Client: The target is a predicted transcriptional regulator from Paenibacillus.

Target sequence: MGMTVIKTMGELIQDTRRALDITLTQLSEMSGIPKGTISKIEKGDVKRPEFETIRPLAMVLKIPLETLIDYYIETGLLINQQNTI

Starting antibody Fv, with heavy (HC) and light (LC) chains each numbered sequentially: VH: QVQLVQSGAEVKKPGASVKVSCKASGYDILFYPMHWVRQAPGQGLEWMGYIHSVFRDTKYNEKFKGKATMTSDTSASTAYMELSSLRSDDTAVYYCARARRPRQFVLGYWGQGTTVTVSS VL: DIVMTQSPSTLSASVGDRVTITCKASQSISNRLAWYQQKPGKAPKLLISDASKLQSGVPSRFSGSGSGTEFTLTISSLQPDDFATYFCQQALRPPLTFGQGTKLEIK

A model of the two together, with the target as the first chain:
Amino acid sequence: MGMTVIKTMGELIQDTRRALDITLTQLSEMSGIPKGTISKIEKGDVKRPEFETIRPLAMVLKIPLETLIDYYIETGLLINQQNTI
Amino acid sequence: QVQLVQSGAEVKKPGASVKVSCKASGYDILFYPMHWVRQAPGQGLEWMGYIHSVFRDTKYNEKFKGKATMTSDTSASTAYMELSSLRSDDTAVYYCARARRPRQFVLGYWGQGTTVTVSS
Amino acid sequence: DIVMTQSPSTLSASVGDRVTITCKASQSISNRLAWYQQKPGKAPKLLISDASKLQSGVPSRFSGSGSGTEFTLTISSLQPDDFATYFCQQALRPPLTFGQGTKLEIK
């Protein structure tokens, strides 16, 4: 089975932003998070993003807390697996 | 409180199509997949697939590919499932359902069901 | 696909009896198993998630156990309200699959 169906937190942020028709610049201004940091988070280039960085993004995007926690915990578990190997 | 309210019963002839709606309230359907489950008369439950609106991701049970088309209108808080080229063995109750959590597959919330009857 | 097999298909029991329904998975699903109750003309109702986690509002006479490939649902003292069909479901990954159901009939 070659299907990878697990969506990342970065994909959640990006696809929510796009569904709301919000640009990276607009999200940066509204959240107080630098545009470059948001871009890296969306691409998955930040291996262990701090929750306090993610929280303002989710608040602006109106991502429910339960959804955010589900995606954030999954990201942490993947990083822990990599570190253990 | 999460509620899923489905459109009413349908009686169709073979070859027709039907579109069942599922209106959600108490949450934003953008962030939770909407699942569809079939139950033929006197039979068990069959998972048909889901639509995950935020990702524009639709996953079908292989059995229902080409038969079912799942869509959503997030501004109307409504998911849809269309069945095409109906046959008598498509007669069933069709449920929409939502998981308790966005990434889980445990179906905690169910619509009341929509009976589709296909008779010649 | 992960095949879920329930037994028995039909179970006759009296009020006050202890009943057990078994569900087997064709491959390990860890603890990712749910139990549902369905009464005629109604949608299924989630009873238990994660093999043993009782849902809010479900009577404590219901319990679940198991992991891997073999799971049980137990009703410790059967009540008239428990007359229904019960389904297990693997919640590990799509395609989601259900057992064929166990119809619980009161003698």

Consultant: All structures and binding outcomes here are computed predictions, not measurements.

Client: What happens with HC Pro102 to Asn and Arg103 to Ala?

Consultant: The proline rests on target Thr67 and Asp70; the arginine lies against Asp70, Tyr71 and Glu74 and hydrogen-bonds to the Lys7 backbone. The candidate ranks far worse than the start, our first template. No reliable pose emerges, and either mutation could be responsible.

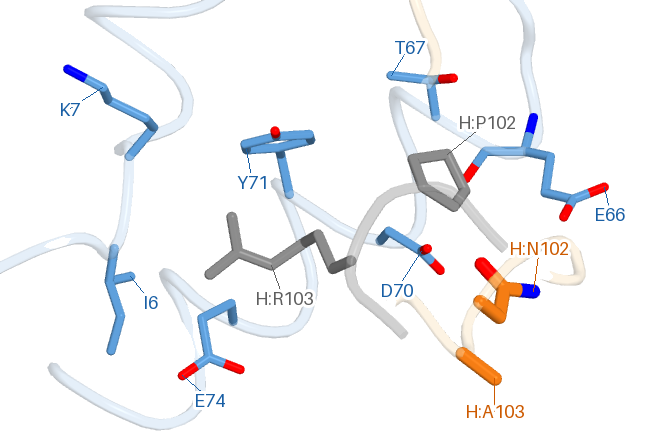
HC Pro102 to Asn and Arg103 to Ala, old side chains gray and new orange, with target residues including Asp70, Tyr71 and Glu74 in blue. The close-ups each come from a single predicted structure, whose polar contacts are dashed; the text counts only contacts that most of the models share.

Client: And HC Tyr32 to Ile, Val54 to Ile and Phe105 to Asn?

Consultant: The tyrosine grazes target Glu66 and Thr67, the valine meets Asp15 and Thr16, and the phenylalanine has no lasting contact. The predicted effect is negative. HC Ile54 keeps both partners, Ile32 grazes only target Thr67, and HC Asn105 stays free. These small differences leave the decline unexplained.

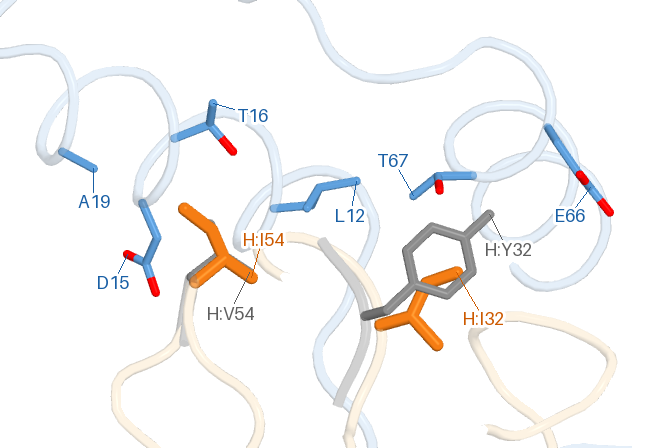
HC Val54 to Ile and Tyr32 to Ile, with target Asp15, Thr16, Glu66 and Thr67.

Client: What about HC Val54 to Ile, Thr58 to Ile and Arg103 to Gly?

Consultant: The valine meets target Asp15 and Thr16, the threonine has no steady partner, and the arginine spans Lys7, Asp70, Tyr71 and Glu74. This ranks better and becomes the template. The isoleucines change no partners, while the glycine only brushes target Ile6 and Glu74. The pose shifts: HC Pro102 leaves target Thr67, HC Tyr32 packs against and hydrogen-bonds to it, and the HC Phe31 backbone bonds to target Tyr71. Removing the bulky arginine may allow this reseating, though no mutation is isolated.

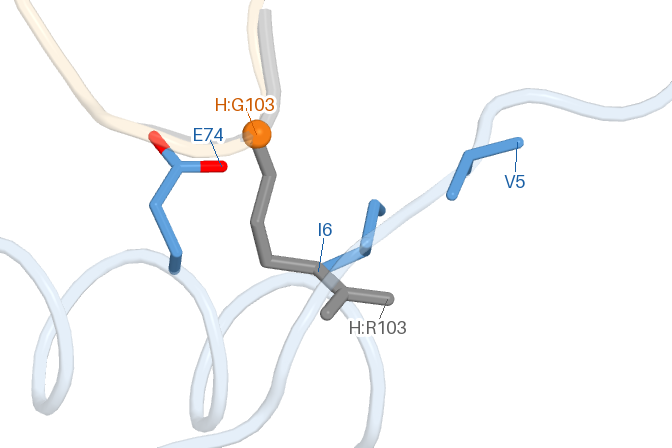
HC Arg103 to Gly, with target Val5, Ile6 and Glu74.

Client: How do HC Ser53 to Pro and Phe105 to Leu fare?

Consultant: The serine has no steady contact, and the phenylalanine now rests on target Thr4. The pair is expected to help, and both join the template. HC Leu105 and LC Pro94 settle against target Val5, plausibly forming a small hydrophobic cluster. HC Pro53 gains no contact but might stiffen its loop.

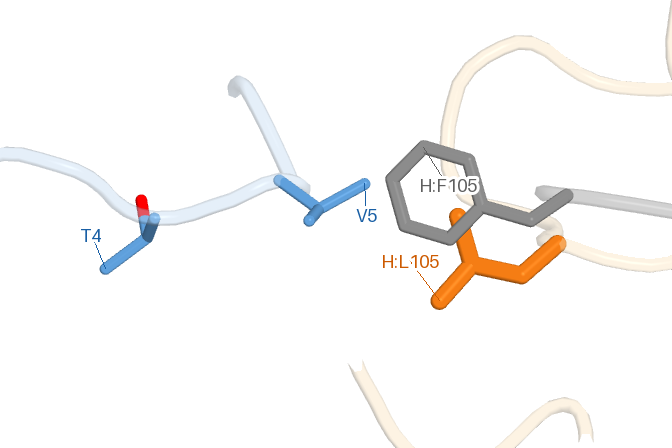
HC Phe105 to Leu, with target Thr4 and Val5.

Client: What of HC Tyr50 to Ala, Asp57 to Asn and Gly103 to Ala?

Consultant: All touch the target lightly: the tyrosine at Val5, the aspartate at Lys7, the glycine at Ile6 and Glu74. The predicted effect is strongly negative, with no dependable pose. Perhaps HC position 103 needs glycine's flexibility, or the tyrosine supports neighboring loops.

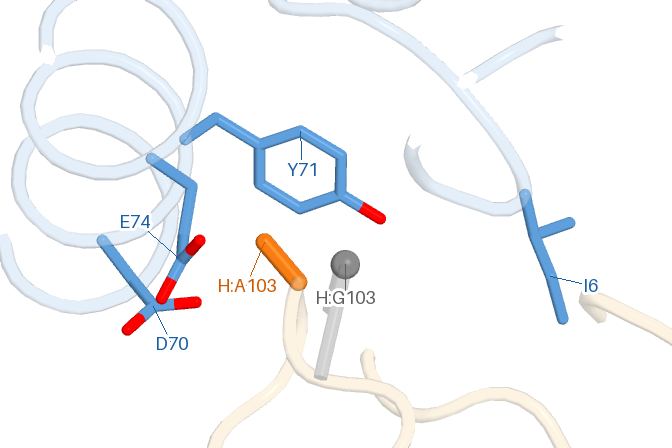
HC Gly103 to Ala, with target Ile6, Asp70, Tyr71 and Glu74.

Client: And HC His52 to Phe with Pro102 to Leu?

Consultant: The histidine hydrogen-bonds to target Tyr71, and the proline fits against Asp70, Tyr71 and Glu74. This candidate ranks far worse and cannot be placed confidently. Phenylalanine cannot make that bond and leucine loosens the backbone, so either could matter.

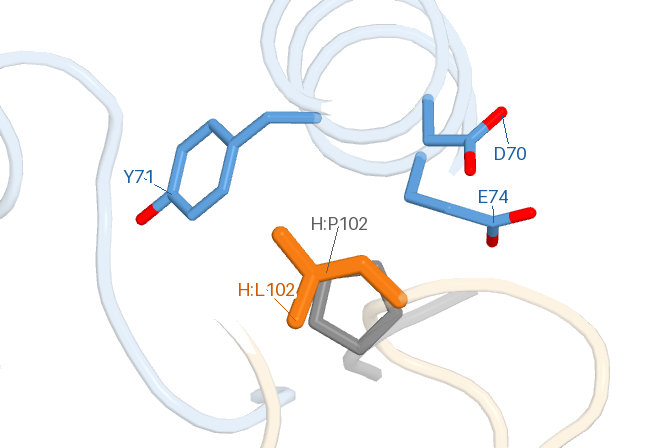
HC Pro102 to Leu, with target Asp70, Tyr71 and Glu74.

Client: What about HC Phe31 to Leu and Pro102 to Phe?

Consultant: The phenylalanine nestles among target Leu12, Thr16, Ile63, Pro64 and Thr67, its backbone bonded to Tyr71; the proline meets Asp70, Tyr71 and Glu74. These mutations are expected to hurt badly. The pose is uncertain, but leucine may underfill one site while the new ring crowds the other.

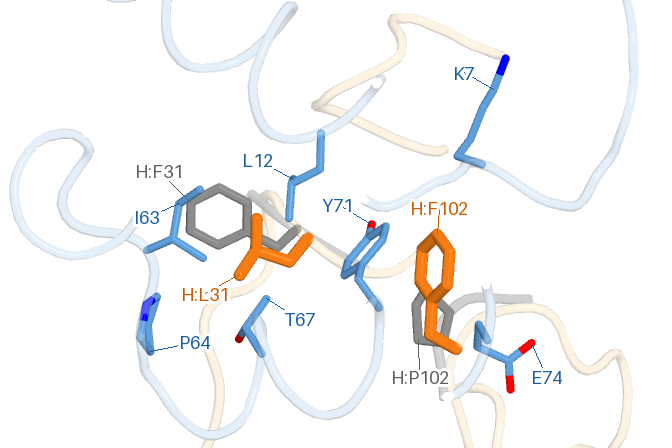
HC Phe31 to Leu and Pro102 to Phe, with target Leu12, Ile63, Tyr71 and Glu74.

Client: How about HC Phe31 to Gln, Tyr32 to Gln and Tyr50 to Ile?

Consultant: HC Phe31 covers the target's Leu12 patch, HC Tyr32 packs against and hydrogen-bonds to target Thr67 and Asp70, and HC Tyr50 skims target Val5. The ranking is much worse, and no convincing complex forms. Flexible, polar glutamines probably replace the aromatic packing poorly.

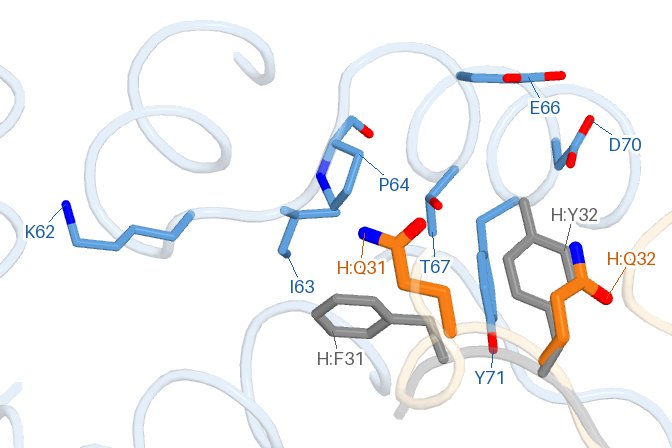
HC Phe31 to Gln and Tyr32 to Gln, with target Ile63, Pro64, Thr67 and Asp70.

Client: What do HC Gly103 to Arg and Gln104 to Thr do?

Consultant: Both old residues brush target Glu74, and the glycine also Ile6. The predicted effect is sharply negative. The threonine has no steady contact. The arginine regains its original partners and HC Arg101 salt-bridges target Asp70, but HC Phe31 loses its bond to target Tyr71, and HC Tyr32 trades target Thr67 for Glu66. This partly undoes the earlier reseating, suggesting that the arginine's contacts cost more valuable ones elsewhere.

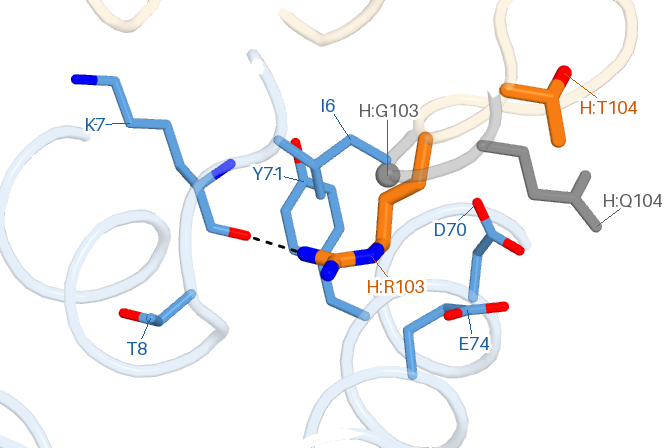
HC Gly103 to Arg and Gln104 to Thr, with target Ile6, Lys7, Asp70 and Glu74.

Client: And HC His52 to Arg, Pro102 to Glu and Leu105 to Arg?

Consultant: The histidine bonds to target Tyr71, the proline meets Asp70, Tyr71 and Glu74, and the leucine covers Val5. This ranks far worse, without a trustworthy pose. Glutamate may be repelled by the target's acids, and long, charged arginines may suit neither site.

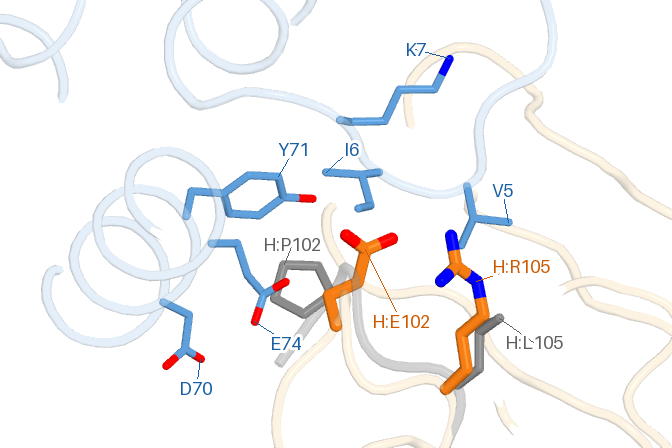
HC Pro102 to Glu and Leu105 to Arg, with target Val5, Asp70 and Glu74.

Client: What about HC Asp57 to Trp and Arg101 to Trp?

Consultant: The aspartate grazes target Lys7; the arginine lies along Asp70, Ile73 and Glu74, salt-bridging the last. The pair is expected to hurt greatly, and placement becomes unreliable. Lost charge pairing and added bulk are both plausible causes.

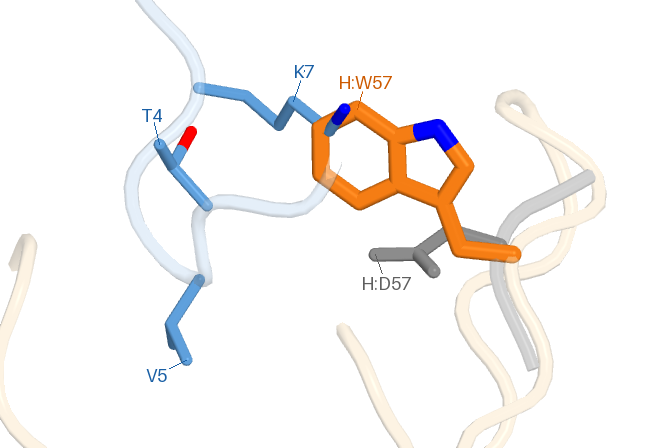
HC Asp57 to Trp, with target Thr4, Val5 and Lys7.

Client: How do HC Phe31 to Tyr and Tyr32 to Gln compare?

Consultant: The phenylalanine occupies the patch around target Leu12 and Ile63, while the tyrosine bonds to Thr67 and Asp70. The candidate ranks far below the template, its pose unresolved. An added hydroxyl may be unwelcome in that largely nonpolar patch, but losing HC Tyr32 could suffice.

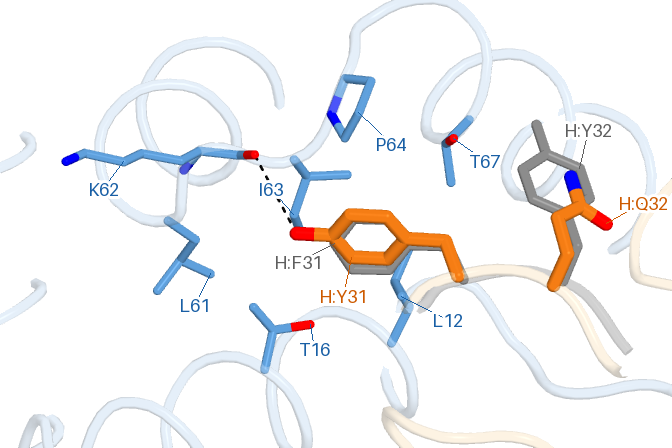
HC Phe31 to Tyr and Tyr32 to Gln, with target Leu12, Thr16, Ile63 and Thr67.

Client: And HC Phe31 to Val with LC Pro94 to Gly?

Consultant: The ring sits in that same patch, and the proline touches target Val5. The predicted effect is heavily negative, with no clear binding arrangement. Both replacements are smaller, so they probably sacrifice hydrophobic packing.

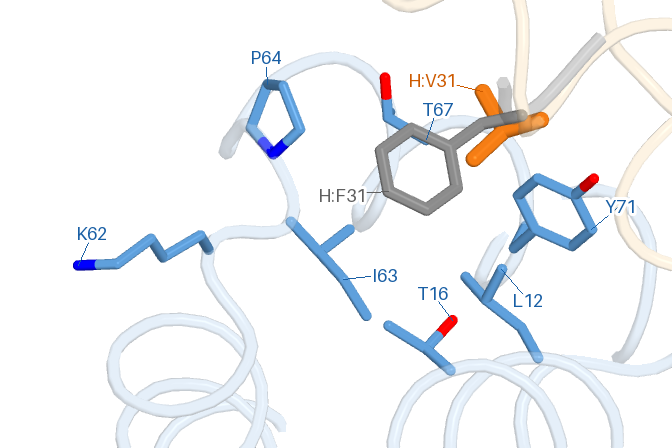
HC Phe31 to Val, with target Leu12, Thr16, Ile63 and Pro64.

Client: What of HC Tyr32 to Ile and His52 to Phe?

Consultant: The tyrosine hydrogen-bonds to target Thr67 and Asp70, the histidine to Tyr71. This ranks much worse. In a shifted pose, the isoleucine keeps only packing with target Thr67, the new phenylalanine meets Ile6 and Lys7, and HC Phe31 loses target Leu12 and Thr67. The missing hydrogen bonds likely help align the binder.

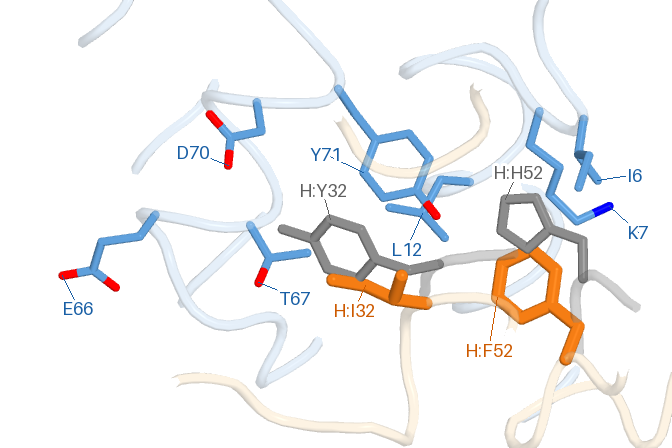
HC Tyr32 to Ile and His52 to Phe, with target Ile6, Thr67, Asp70 and Tyr71.

Client: How about HC Tyr32 to Thr, His52 to Gln and Pro102 to Leu?

Consultant: Together the old residues grip the target helix at Thr67, Asp70, Tyr71 and Glu74. The mutations are expected to hurt severely, and no pose is credible. Polarity alone may not replace the rings' reach and shape, although losing the proline confounds that reading.

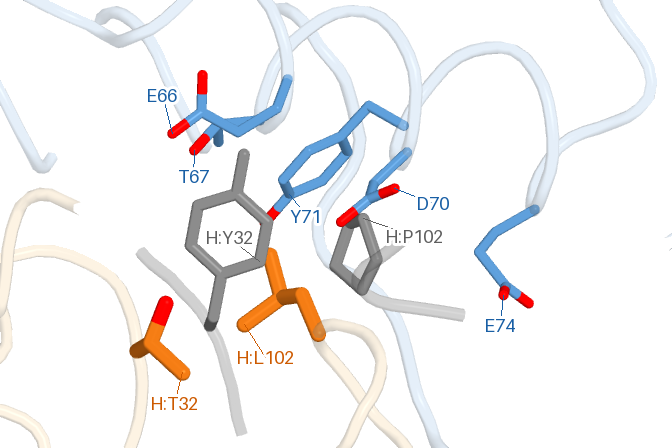
HC Pro102 to Leu and Tyr32 to Thr, with target Thr67, Asp70, Tyr71 and Glu74.

Client: And HC Tyr50 to Phe, Phe55 to Val and Asp57 to Glu?

Consultant: The tyrosine skims target Val5 and the aspartate Lys7, while the phenylalanine spreads across Lys7, Glu11, Leu12, Asp15 and Tyr71. The predicted effect is strongly negative. The new ring packs against target Val5 and the glutamate brushes Thr4 and Val5, but the valine retains only Lys7. HC His52 loses its bond to target Tyr71, and LC Pro94 leaves target Val5. Shrinking HC Phe55 seems the likeliest cause.

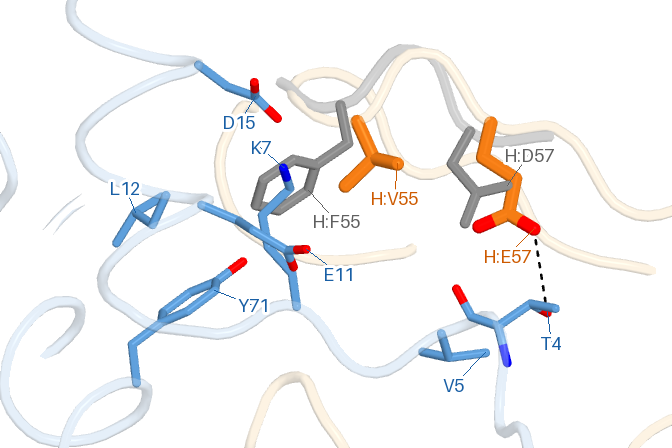
HC Phe55 to Val and Asp57 to Glu, with target Lys7, Glu11, Leu12 and Tyr71.

Client: What happens with HC Ile54 to Pro, Phe55 to Leu and Leu105 to Tyr?

Consultant: The isoleucine meets target Asp15 and Thr16, the phenylalanine spans that same surface, and the leucine covers Val5. The candidate ranks far worse. The pose moves, the proline keeps only target Asp15, and neither other replacement finds a steady partner. HC His52 again loses its bond, suggesting that HC Phe55 helps hold it in position.

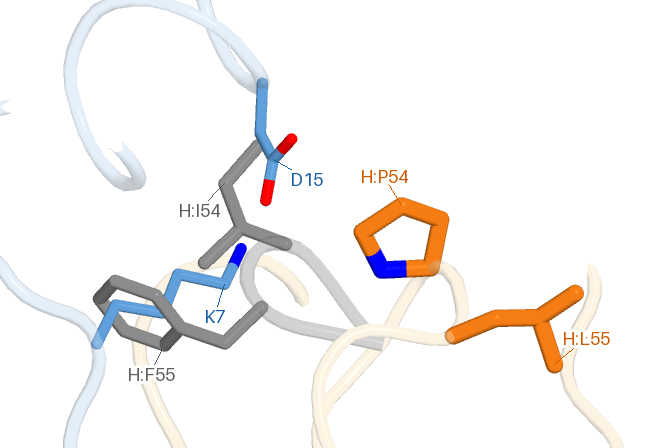
HC Phe55 to Leu and Ile54 to Pro, with target Lys7 and Asp15.

Client: And HC Leu30 to Arg with LC Arg32 to Tyr?

Consultant: The leucine has no stable contact, and the arginine just reaches target Gln81. The predicted effect is positive, making this the template. LC Tyr32 still grazes target Gln81, while HC Arg30 brushes target Thr16, Leu20, Leu61 and Lys62. The HC Gly103 backbone gains a hydrogen bond to target Glu74, though packing is lost between HC Tyr32 and target Asp70, and between HC Ile54 and target Asp15. The added reach and bond may outweigh those losses, but neither mutation earns sole credit.

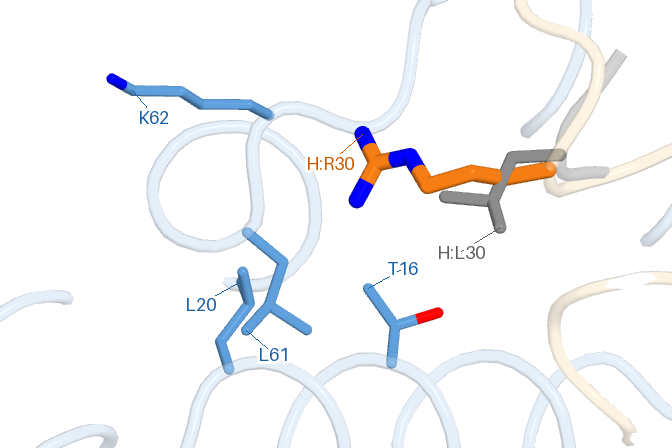
HC Leu30 to Arg, with target Thr16, Leu20, Leu61 and Lys62.

Client: Which design is best overall?

Consultant: That template, which ranks far better than the start and has a confidently predicted interface. It carries HC Leu30 to Arg, Ser53 to Pro, Val54 to Ile, Thr58 to Ile, Arg103 to Gly and Phe105 to Leu, plus LC Arg32 to Tyr.

Final sequence: VH: QVQLVQSGAEVKKPGASVKVSCKASGYDIRFYPMHWVRQAPGQGLEWMGYIHPIFRDIKYNEKFKGKATMTSDTSASTAYMELSSLRSDDTAVYYCARARRPGQLVLGYWGQGTTVTVSS VL: DIVMTQSPSTLSASVGDRVTITCKASQSISNYLAWYQQKPGKAPKLLISDASKLQSGVPSRFSGSGSGTEFTLTISSLQPDDFATYFCQQALRPPLTFGQGTKLEIK

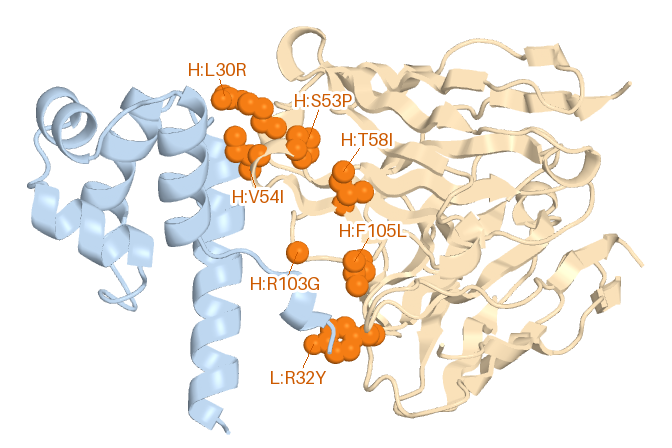
The final complex, target pale blue and binder pale orange, with side chains that differ from the start as orange spheres.

Client: What does this target want from a binder?

Consultant: The predictions favor phenylalanines at HC positions 31 and 55, around target Leu12, and hydrogen-bonding rings beside them: HC Tyr32 for target Thr67 and Asp70, and HC His52 for target Tyr71. Along the acidic stretch at target Asp70 and Glu74, they favor positive HC Arg101, compact Pro102 and minimal Gly103. Nonpolar HC Leu105 and LC Pro94 cover target Val5, while LC Leu92 rests on target Met1 and bonds backbone to backbone with Gly2.

They disfavor candidates that replace those rings, put bulk or negative charge at HC position 102, or restore arginine at 103. Because the mutations come in groups, these preferences are inferences, but every predicted gain preserves that core and adjusts the residues around it.